A proline, set in a loop between an alanine and a histidine, marks the site studied here on a cupin type-2 domain-containing protein from Alphaproteobacteria. Nothing is measured: every structure and outcome below is a computed prediction.

The target sequence, possibly one domain of the protein: MTDHIPQYSWETIPERELRSGVVQKVFRGDDVLIGQTTLHPGMTTAPHSHPYEQIFMILKGRVTLHVGDQSFDCPAGTVVRIPPNVIHWADGPREEDGPALNMDVWTPLRPDYAEHTTYQTDRFSR

The starting 94-residue minibinder: EKKIKGVNIVVNGKPLAISSGGYQLTLIPKGDKLNVYTYDFKKRPDGPVSDKEMTLEELRKELEKIFEEYPELRKGKEEIEEYLKKIEEELEKQ

Structure prediction before any mutation:
Amino acid sequence: MTDHIPQYSWETIPERELRSGVVQKVFRGDDVLIGQTTLHPGMTTAPHSHPYEQIFMILKGRVTLHVGDQSFDCPAGTVVRIPPNVIHWADGPREEDGPALNMDVWTPLRPDYAEHTTYQTDRFSR
Amino acid sequence: EKKIKGVNIVVNGKPLAISSGGYQLTLIPKGDKLNVYTYDFKKRPDGPVSDKEMTLEELRKELEKIFEEYPELRKGKEEIEEYLKKIEEELEKQ
């Protein structure tokens, strides 16, 4: 339905727990996937790589991001480009800093997270 | 372009990741040991199915078990062995 554009809100988009201490909401376009993730102190880490370019952002709180052999202290306002196929992971926020709010953008569309966007009925046939 | 058909091999400084067929082995050096993460993205897309700290010798002994369980990762065997050799050489210079 190209002449009807539905409006969504991060507040009401369904969430899921990816792993202990990591809770994510996702939203897709045609070629881009966006994730909003709450990162809790004590969360499990998942060092990995993928063929998607990723723009990593911190909107609230503070975490440590590892990209390859570099480490970044990431307070609110952080923006980091993670190239395709570069190993990366985040350490959870310190207990004293509380939860962090992360935003990620991936391109091209990552199929594993895109399957959690079926609430966007404008992209799926009935 | 791809290095090996159906296999994506990533080396970024000291860490290594081998990906094939929805599986990934990620090796993160930590002192004289490695943190070893195994992924089965079809079964558990959101985190590793195994997360262990090992010495180089322990990983060498464990590799055949990993390849038997995840045959697609065997496609990266030579790259993993060369990587471990480079790490071993670097530790010997210390």
């Amino acid at each position: 339905m190209t002449d009807h554009i539905p409006q969504y809100s991060w507040e009401t988009i369904p969430e899921r727990e990816l792993r202990s201490g990591v809770v994510q909401k996702v939203f897709r376009g045609d070629d881009v996937l966006i994730g909003q993730t709450t990162l809790h102190p004590g969360m499990t880490t998942a060092p990995h790589s993928h063929p998607y370019e990723q723009i990593f952002m911190i909107l609230k709180g503070r975490v440590t991001l590892h990209v390859g052999d570099q480490s970044f202290d990431c307070p609110a306002g952080t923006v980091v480009r993670i190239p395709p196929n570069v190993i990366h992971w985040a350490d959870g926020p310190r207990e004293e800093d509380g939860p962090a709010l992360n935003m990620d953008v991936w391109t091209p569309l990552r199929p594993d997270y895109a399957e959690h966007t079926t609430y966007q009925t404008d992209r799926f046939s009935r | 372009e791809k290095k090996i058909k159906g296999v994506n091999i990533v080396v970024n400084g000291k860490p290594l990741a081998i990906s094939s067929g929805g599986y990934q082995l990620t090796l993160i050096p930590k002192g004289d040991k490695l943190n070893v993460y195994t992924y089965d993205f079809k079964k558990r897309p959101d985190g590793p199915v195994s997360d262990k700290e090992m010495t180089l010798e322990e990983l060498r002994k464990e590799l055949e078990k990993i390849f038997e369980e995840y045959p697609e990762l065997r496609k990266g065997k030579e790259e993993i062995e060369e990587y471990l050799k480079k790490i071993e050489e670097e530790l010997e210079k210390q």

That proline is the target's P47, and the binder's second and third strands meet it with T26, I28, Y37 and Y39. Nearby, the binder's P15 and A17 lie against target I87, while its D46 pairs with target R16. Each trial mutates the binder and is compared with the parent sequence, the best design so far.

Do L to F at position 16 and F to Y at position 67 compromise binding relative to the parent sequence? No, they are predicted to improve it, and both carry forward. Position 16, in the first strand, only grazes target I87 with either side chain, and position 67, in the second helix, stays off the target. The binder's P15 gains contact with target D69, so the benefit may be indirect.

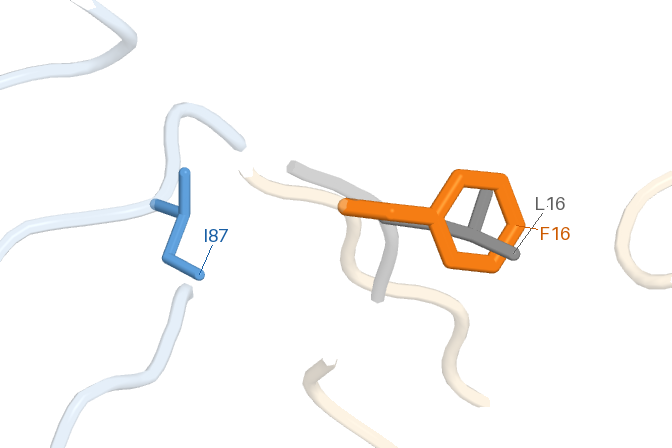
L to F at position 16 beside target I87, with the old side chain gray, the new one orange and the target blue. Dashes in these pictures mark polar contacts in a single prediction; the text goes by what most predictions agree on, which may be fewer bonds.

What do F to I at position 16 and I to L at position 28 mean for target engagement? Probably weaker engagement, and the parent sequence stays. The model cannot place this variant reliably. I28 had rested against target P47 and W89, and leucine, which branches farther from the backbone, may fit them less well. Losing the ring at 16 could also matter.

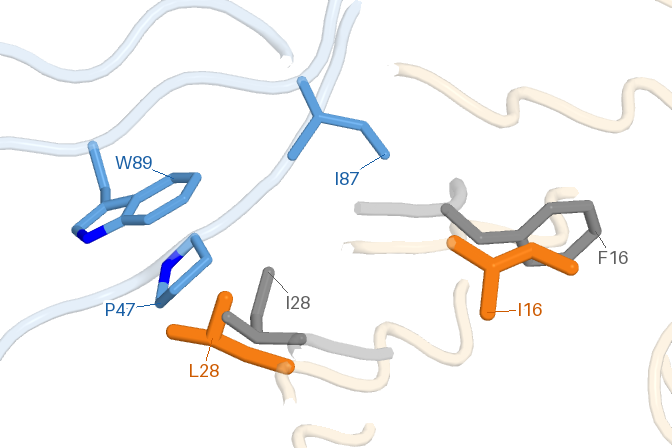
I to L at position 28 and F to I at position 16, with target P47, I87 and W89.

Would T to Y at position 26 and D to W at position 46 tend to improve or spoil binding? They are predicted to spoil it badly, leaving no dependable pose. T26 had hydrogen-bonded to the backbone of target P47, where tyrosine may be too bulky. D46, in a loop, had formed a salt bridge with target R16, touched L18 and made a backbone hydrogen bond to R19. Tryptophan cannot supply its charge.

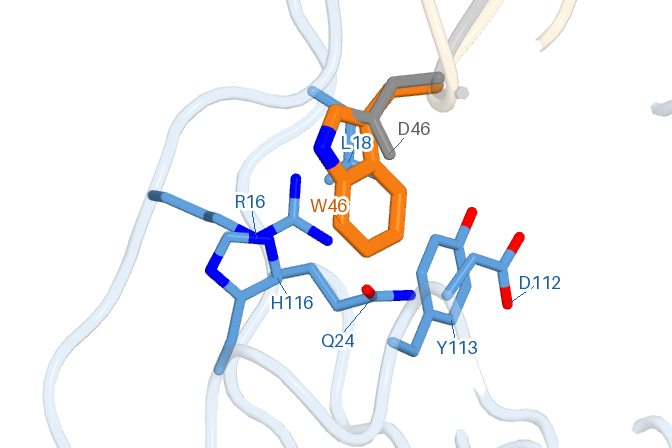
D to W at position 46, with target R16, L18 and Y113 among the neighbors.

Are K to P at position 5, F to Y at position 16 and Y to W at position 39 a gain, a loss or a wash? A large predicted loss, with the binder's placement uncertain. Y39 had hydrogen-bonded to the backbone of target A46 and P47 while lying against both and H48, and tryptophan lacks its hydroxyl. Proline could also disturb the first helix, away from the target, and the new hydroxyl at 16 cannot be judged separately.

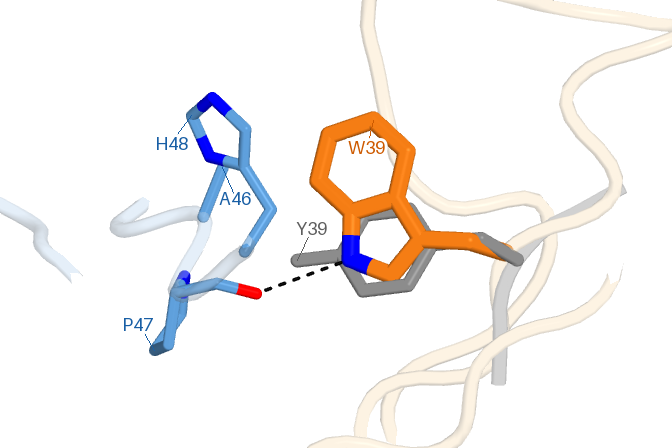
Y to W at position 39, with target A46, P47 and H48.

Do A to H at position 17 and D to V at position 46 compromise binding? Yes, severely in the prediction, which finds no convincing complex. Histidine may crowd target I87, which the small alanine had touched, and valine cannot form a salt bridge with target R16.

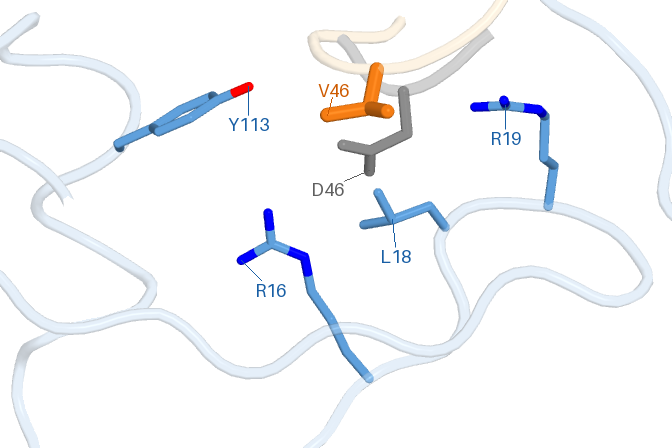
D to V at position 46, with target R16, L18, R19 and Y113.

How should engagement respond to K to R at position 14, F to R at position 16 and S to L at position 19? It is expected to be far weaker, and no reliable pose emerges. These loop and first-strand residues had only brushed target D69, I87 and S49, respectively, which explains little. A charge in place of the ring at 16 might unsettle the binder itself.

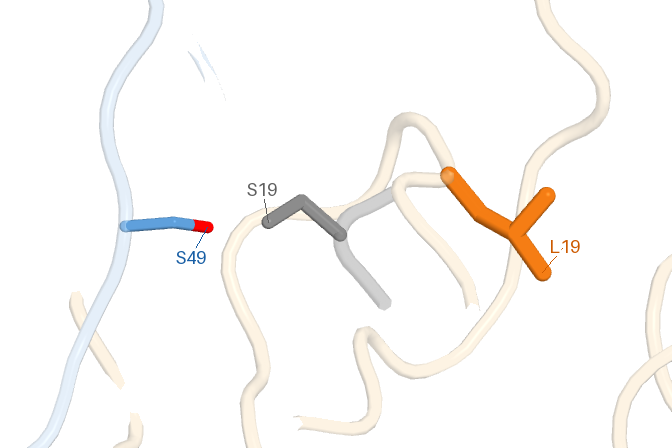
S to L at position 19, near target S49.

Are G to N at position 6, T to V at position 26 and L to I at position 34 likely to improve or spoil binding? The prediction is an improvement, and all three join the parent sequence. Valine gives up threonine's hydrogen bond but keeps a similar shape against target P47, whose nonpolar ring may suit it. Positions 6 and 34, in the first helix and third strand, stay off the target. The binder's K14 gains a backbone hydrogen bond to target D69 as P15 loses touch with that residue.

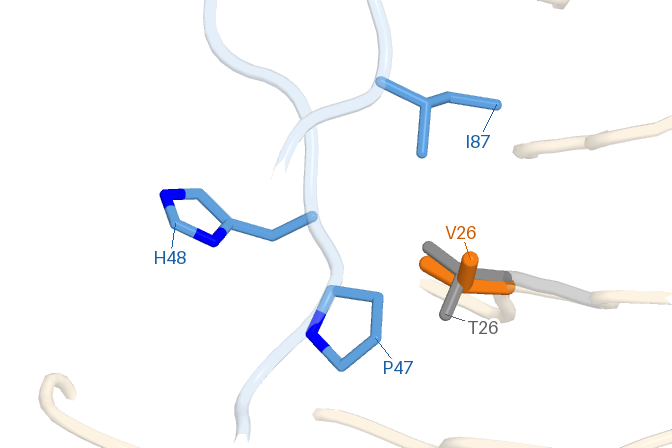
T to V at position 26, with target P47, H48 and I87.

Gain, loss or wash for V to S at position 10 and P to S at position 48? A large modelled loss, without a trustworthy pose. Both are loop residues: V10 had leaned on target N85 and I87, and P48 on target A46. Serine offers less nonpolar surface, and replacing proline may also loosen the loop carrying the binder's D46.

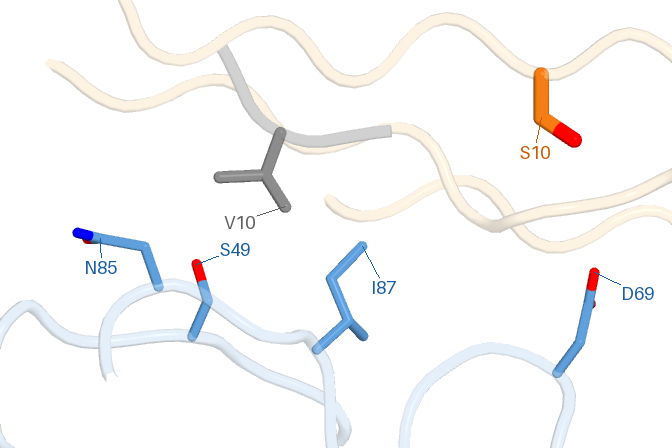
V to S at position 10, with target S49, D69, N85 and I87.

Is binding compromised by P to V at position 15 and P to R at position 48? Yes, heavily, according to a model that no longer settles on a pose. P15 had sat against target G68 and I87, and P48 against target A46. Each proline offers a compact contact and restrains a loop, so either loss could be responsible.

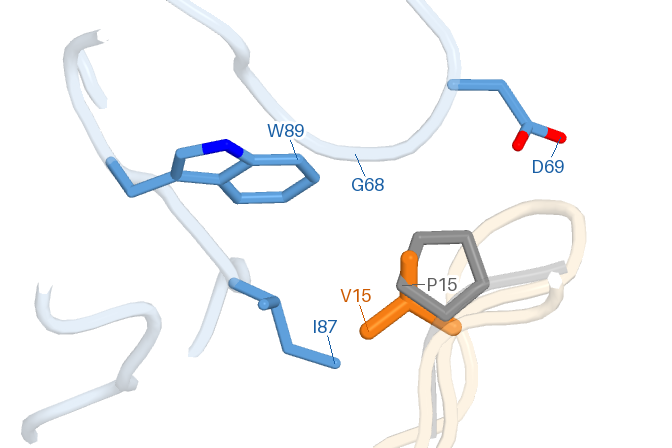
P to V at position 15, with target G68, D69, I87 and W89.

What follows for engagement from F to L at position 16 and V to T at position 26? Probably much weaker engagement, so these starting residues are not restored. L16 still skims target I87. T26 regains its hydrogen bond to target P47 and touches I87, while the binder's K14 loses its bond to target D69. Restoring a hydrogen bond evidently does not guarantee a better prediction, though the two reversions cannot be separated.

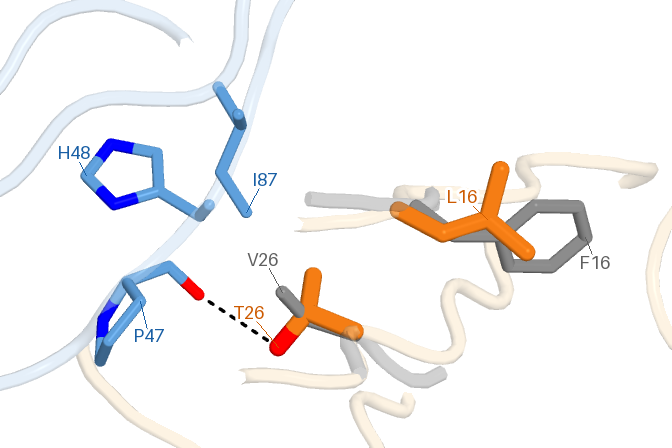
V to T at position 26 and F to L at position 16, with target P47, H48 and I87.

Would I to G at position 9, A to G at position 17, I to V at position 18 and E to K at position 69 tend to improve or spoil binding? They are predicted to improve it, and all four are kept. Only position 17 had touched the target, and glycine reduces its contact with I87. The binder's V26 now reaches I87 and its K14 lies against target D69, while V10 and N12 lose their contacts. Smaller side chains in the first strand and preceding loop may let this edge settle differently.

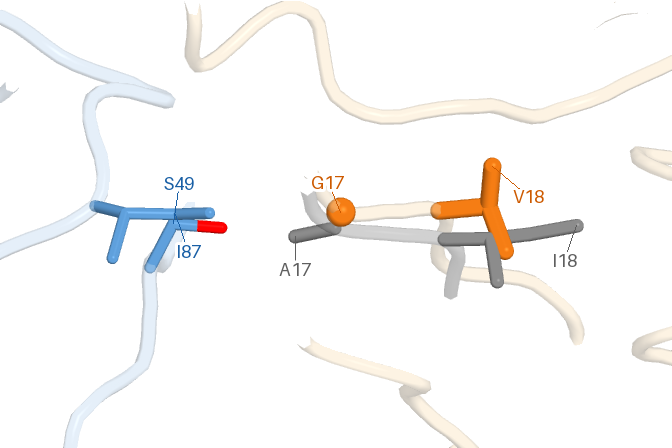
A to G at position 17 and I to V at position 18, with target S49 and I87.

Do N to L at position 6, P to S at position 15 and D to L at position 46 make a gain, a loss or a wash? A large predicted loss, with no credible placement. Position 6 had been off the target, but P15 had met target G68, D69 and I87. Leucine, like tryptophan and valine before it, leaves target R16 without its acidic partner.

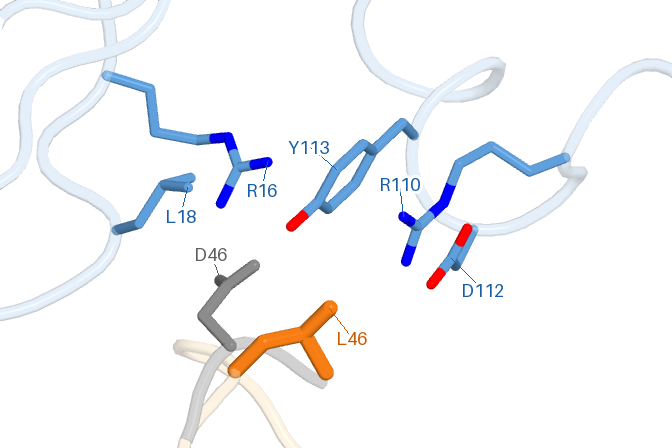
D to L at position 46, with target R16, L18, D112 and Y113 among the neighbors.

Do V to S at position 7 and D to S at position 51 compromise binding? No, the prediction roughly matches the parent sequence, which is retained. These positions, in the first helix and fourth strand, make no lasting target contact before or after.

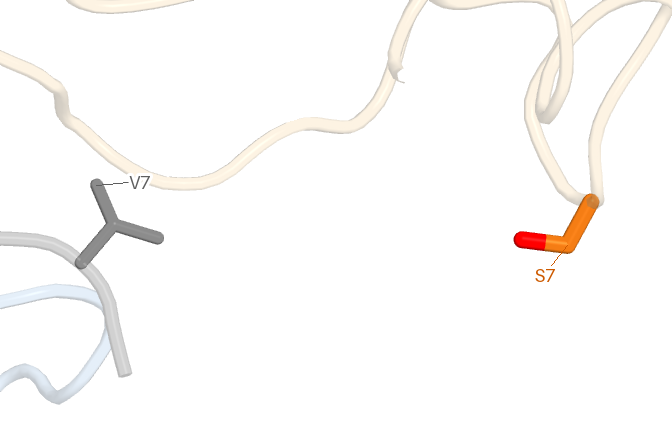
V to S at position 7, with no target residue close enough to draw.

What is the consequence for engagement of S to E at position 19 and G to Y at position 76? Probably weaker engagement, so neither is kept. Glutamate newly brushes target S49, and position 76, in the third helix, remains off the target. The contacts do not explain the decline.

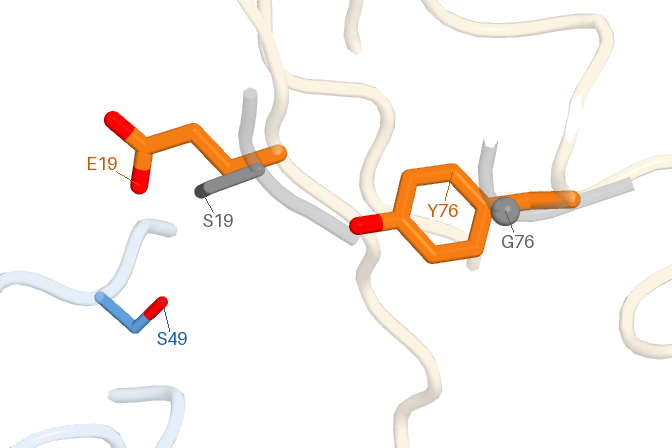
S to E at position 19 and G to Y at position 76, with target S49.

Should I to N at position 4 and Y to V at position 39 improve or spoil binding? They are expected to spoil it greatly. Position 4, in the first helix, never meets the target. Valine at 39 loses tyrosine's hydrogen bonds and its contacts with target A46 and H48, keeping only a faint touch on P47, and the binder shifts. This suggests that tyrosine's reach and hydroxyl help anchor the pose.

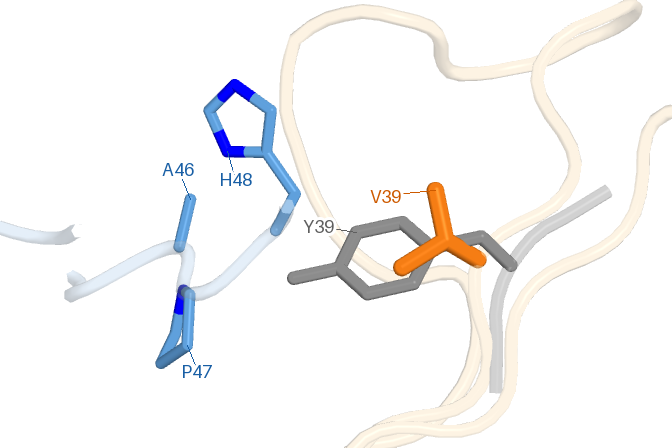
Y to V at position 39, with target A46, P47 and H48.

Gain, loss or wash for K to Q at position 14 and Y to E at position 37? A large computed loss, with the pose unresolved. K14 had rested against target D69, and glutamine removes a positive charge beside that acid. Y37 had contacted target P47, and glutamate is a poor substitute for an aromatic ring against proline. Either could account for the result.

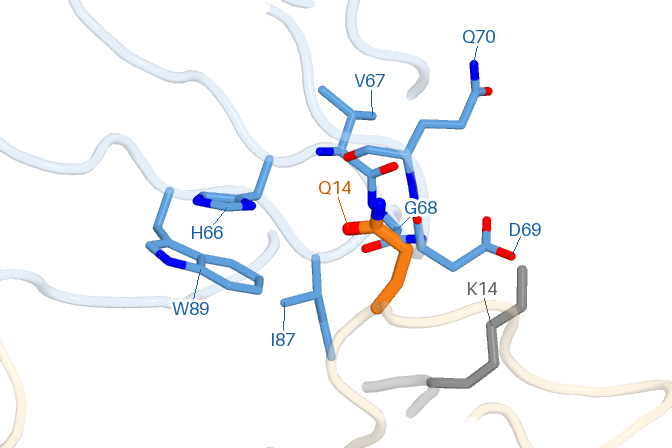
K to Q at position 14, with target G68, D69 and I87 among the neighbors.

Do S to E at position 19, S to K at position 20 and G to A at position 47 compromise binding? No, predicted binding is about level, and the parent sequence stands. E19 again grazes target S49, and K20 stays clear. Alanine at 47 trades glycine's slight touch on target A46 for contact with R19, and the binder's D46 gains a hydrogen bond to target Y113. The other mutations may offset any benefit.

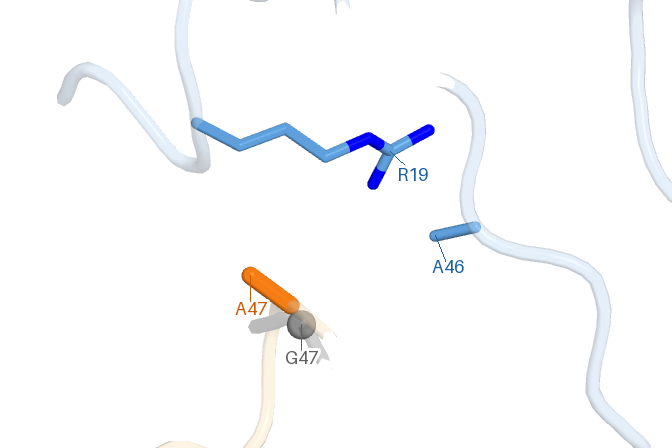
G to A at position 47, with target R19 and A46.

How does engagement fare with R to N at position 44 and G to A at position 47? It is probably stronger, and both mutations are kept. Position 44 makes no steady target contact as either residue, and alanine at 47 just reaches target R19. The pose shifts, bringing the binder's P45 against target D112 and again letting D46 hydrogen-bond to target Y113. Both variants with alanine at 47 show that bond, suggesting it shapes the loop, though the gain belongs to the pair.

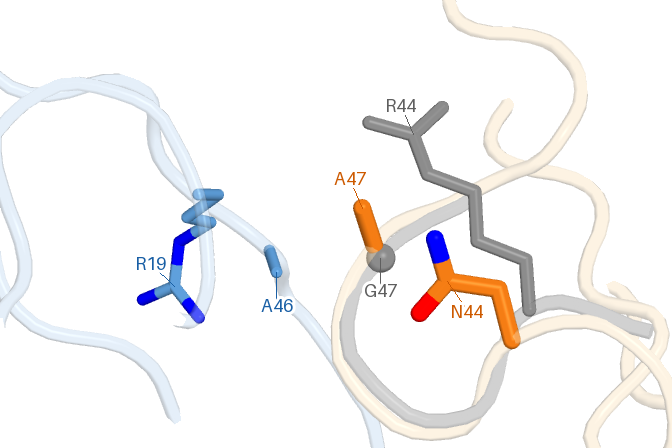
G to A at position 47 and R to N at position 44, with target R19 and A46.

This last variant is the best overall, predicted to bind far better than the start and with a confidently modelled interface.

Its sequence: EKKIKNVNGVVNGKPFGVSSGGYQLVLIPKGDKINVYTYDFKKNPDAPVSDKEMTLEELRKELEKIYEKYPELRKGKEEIEEYLKKIEEELEKQ

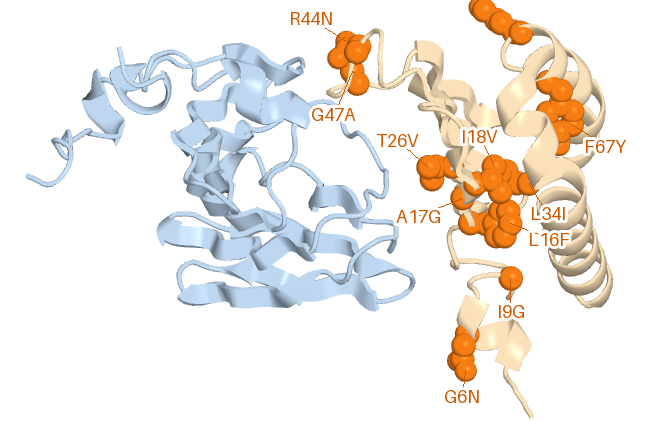
The final complex, with the target pale blue, the binder pale orange and side chains that differ from the start as orange spheres.

The predictions favor surrounding target P47 with compact nonpolar side chains, the binder's V26 and I28, and with tyrosines at 37 and 39. Y39 also hydrogen-bonds to the target loop's backbone, and the binder's Q24 adds bonds to target S49. They favor aspartate at binder position 46, facing target R16 and Y113, in a loop with P45, A47 and P48. On the other flank they favor the binder's K14 beside target D69 and its P15 against target G68, I87 and W89, followed by phenylalanine at 16 and a small residue at 17.

They disfavor uncharged, hydrophobic replacements at binder position 46, bulk at 17 or 26, replacing either tyrosine, and removing the prolines at 15 or 48. Because every trial combines mutations, these preferences are inferences about individual positions.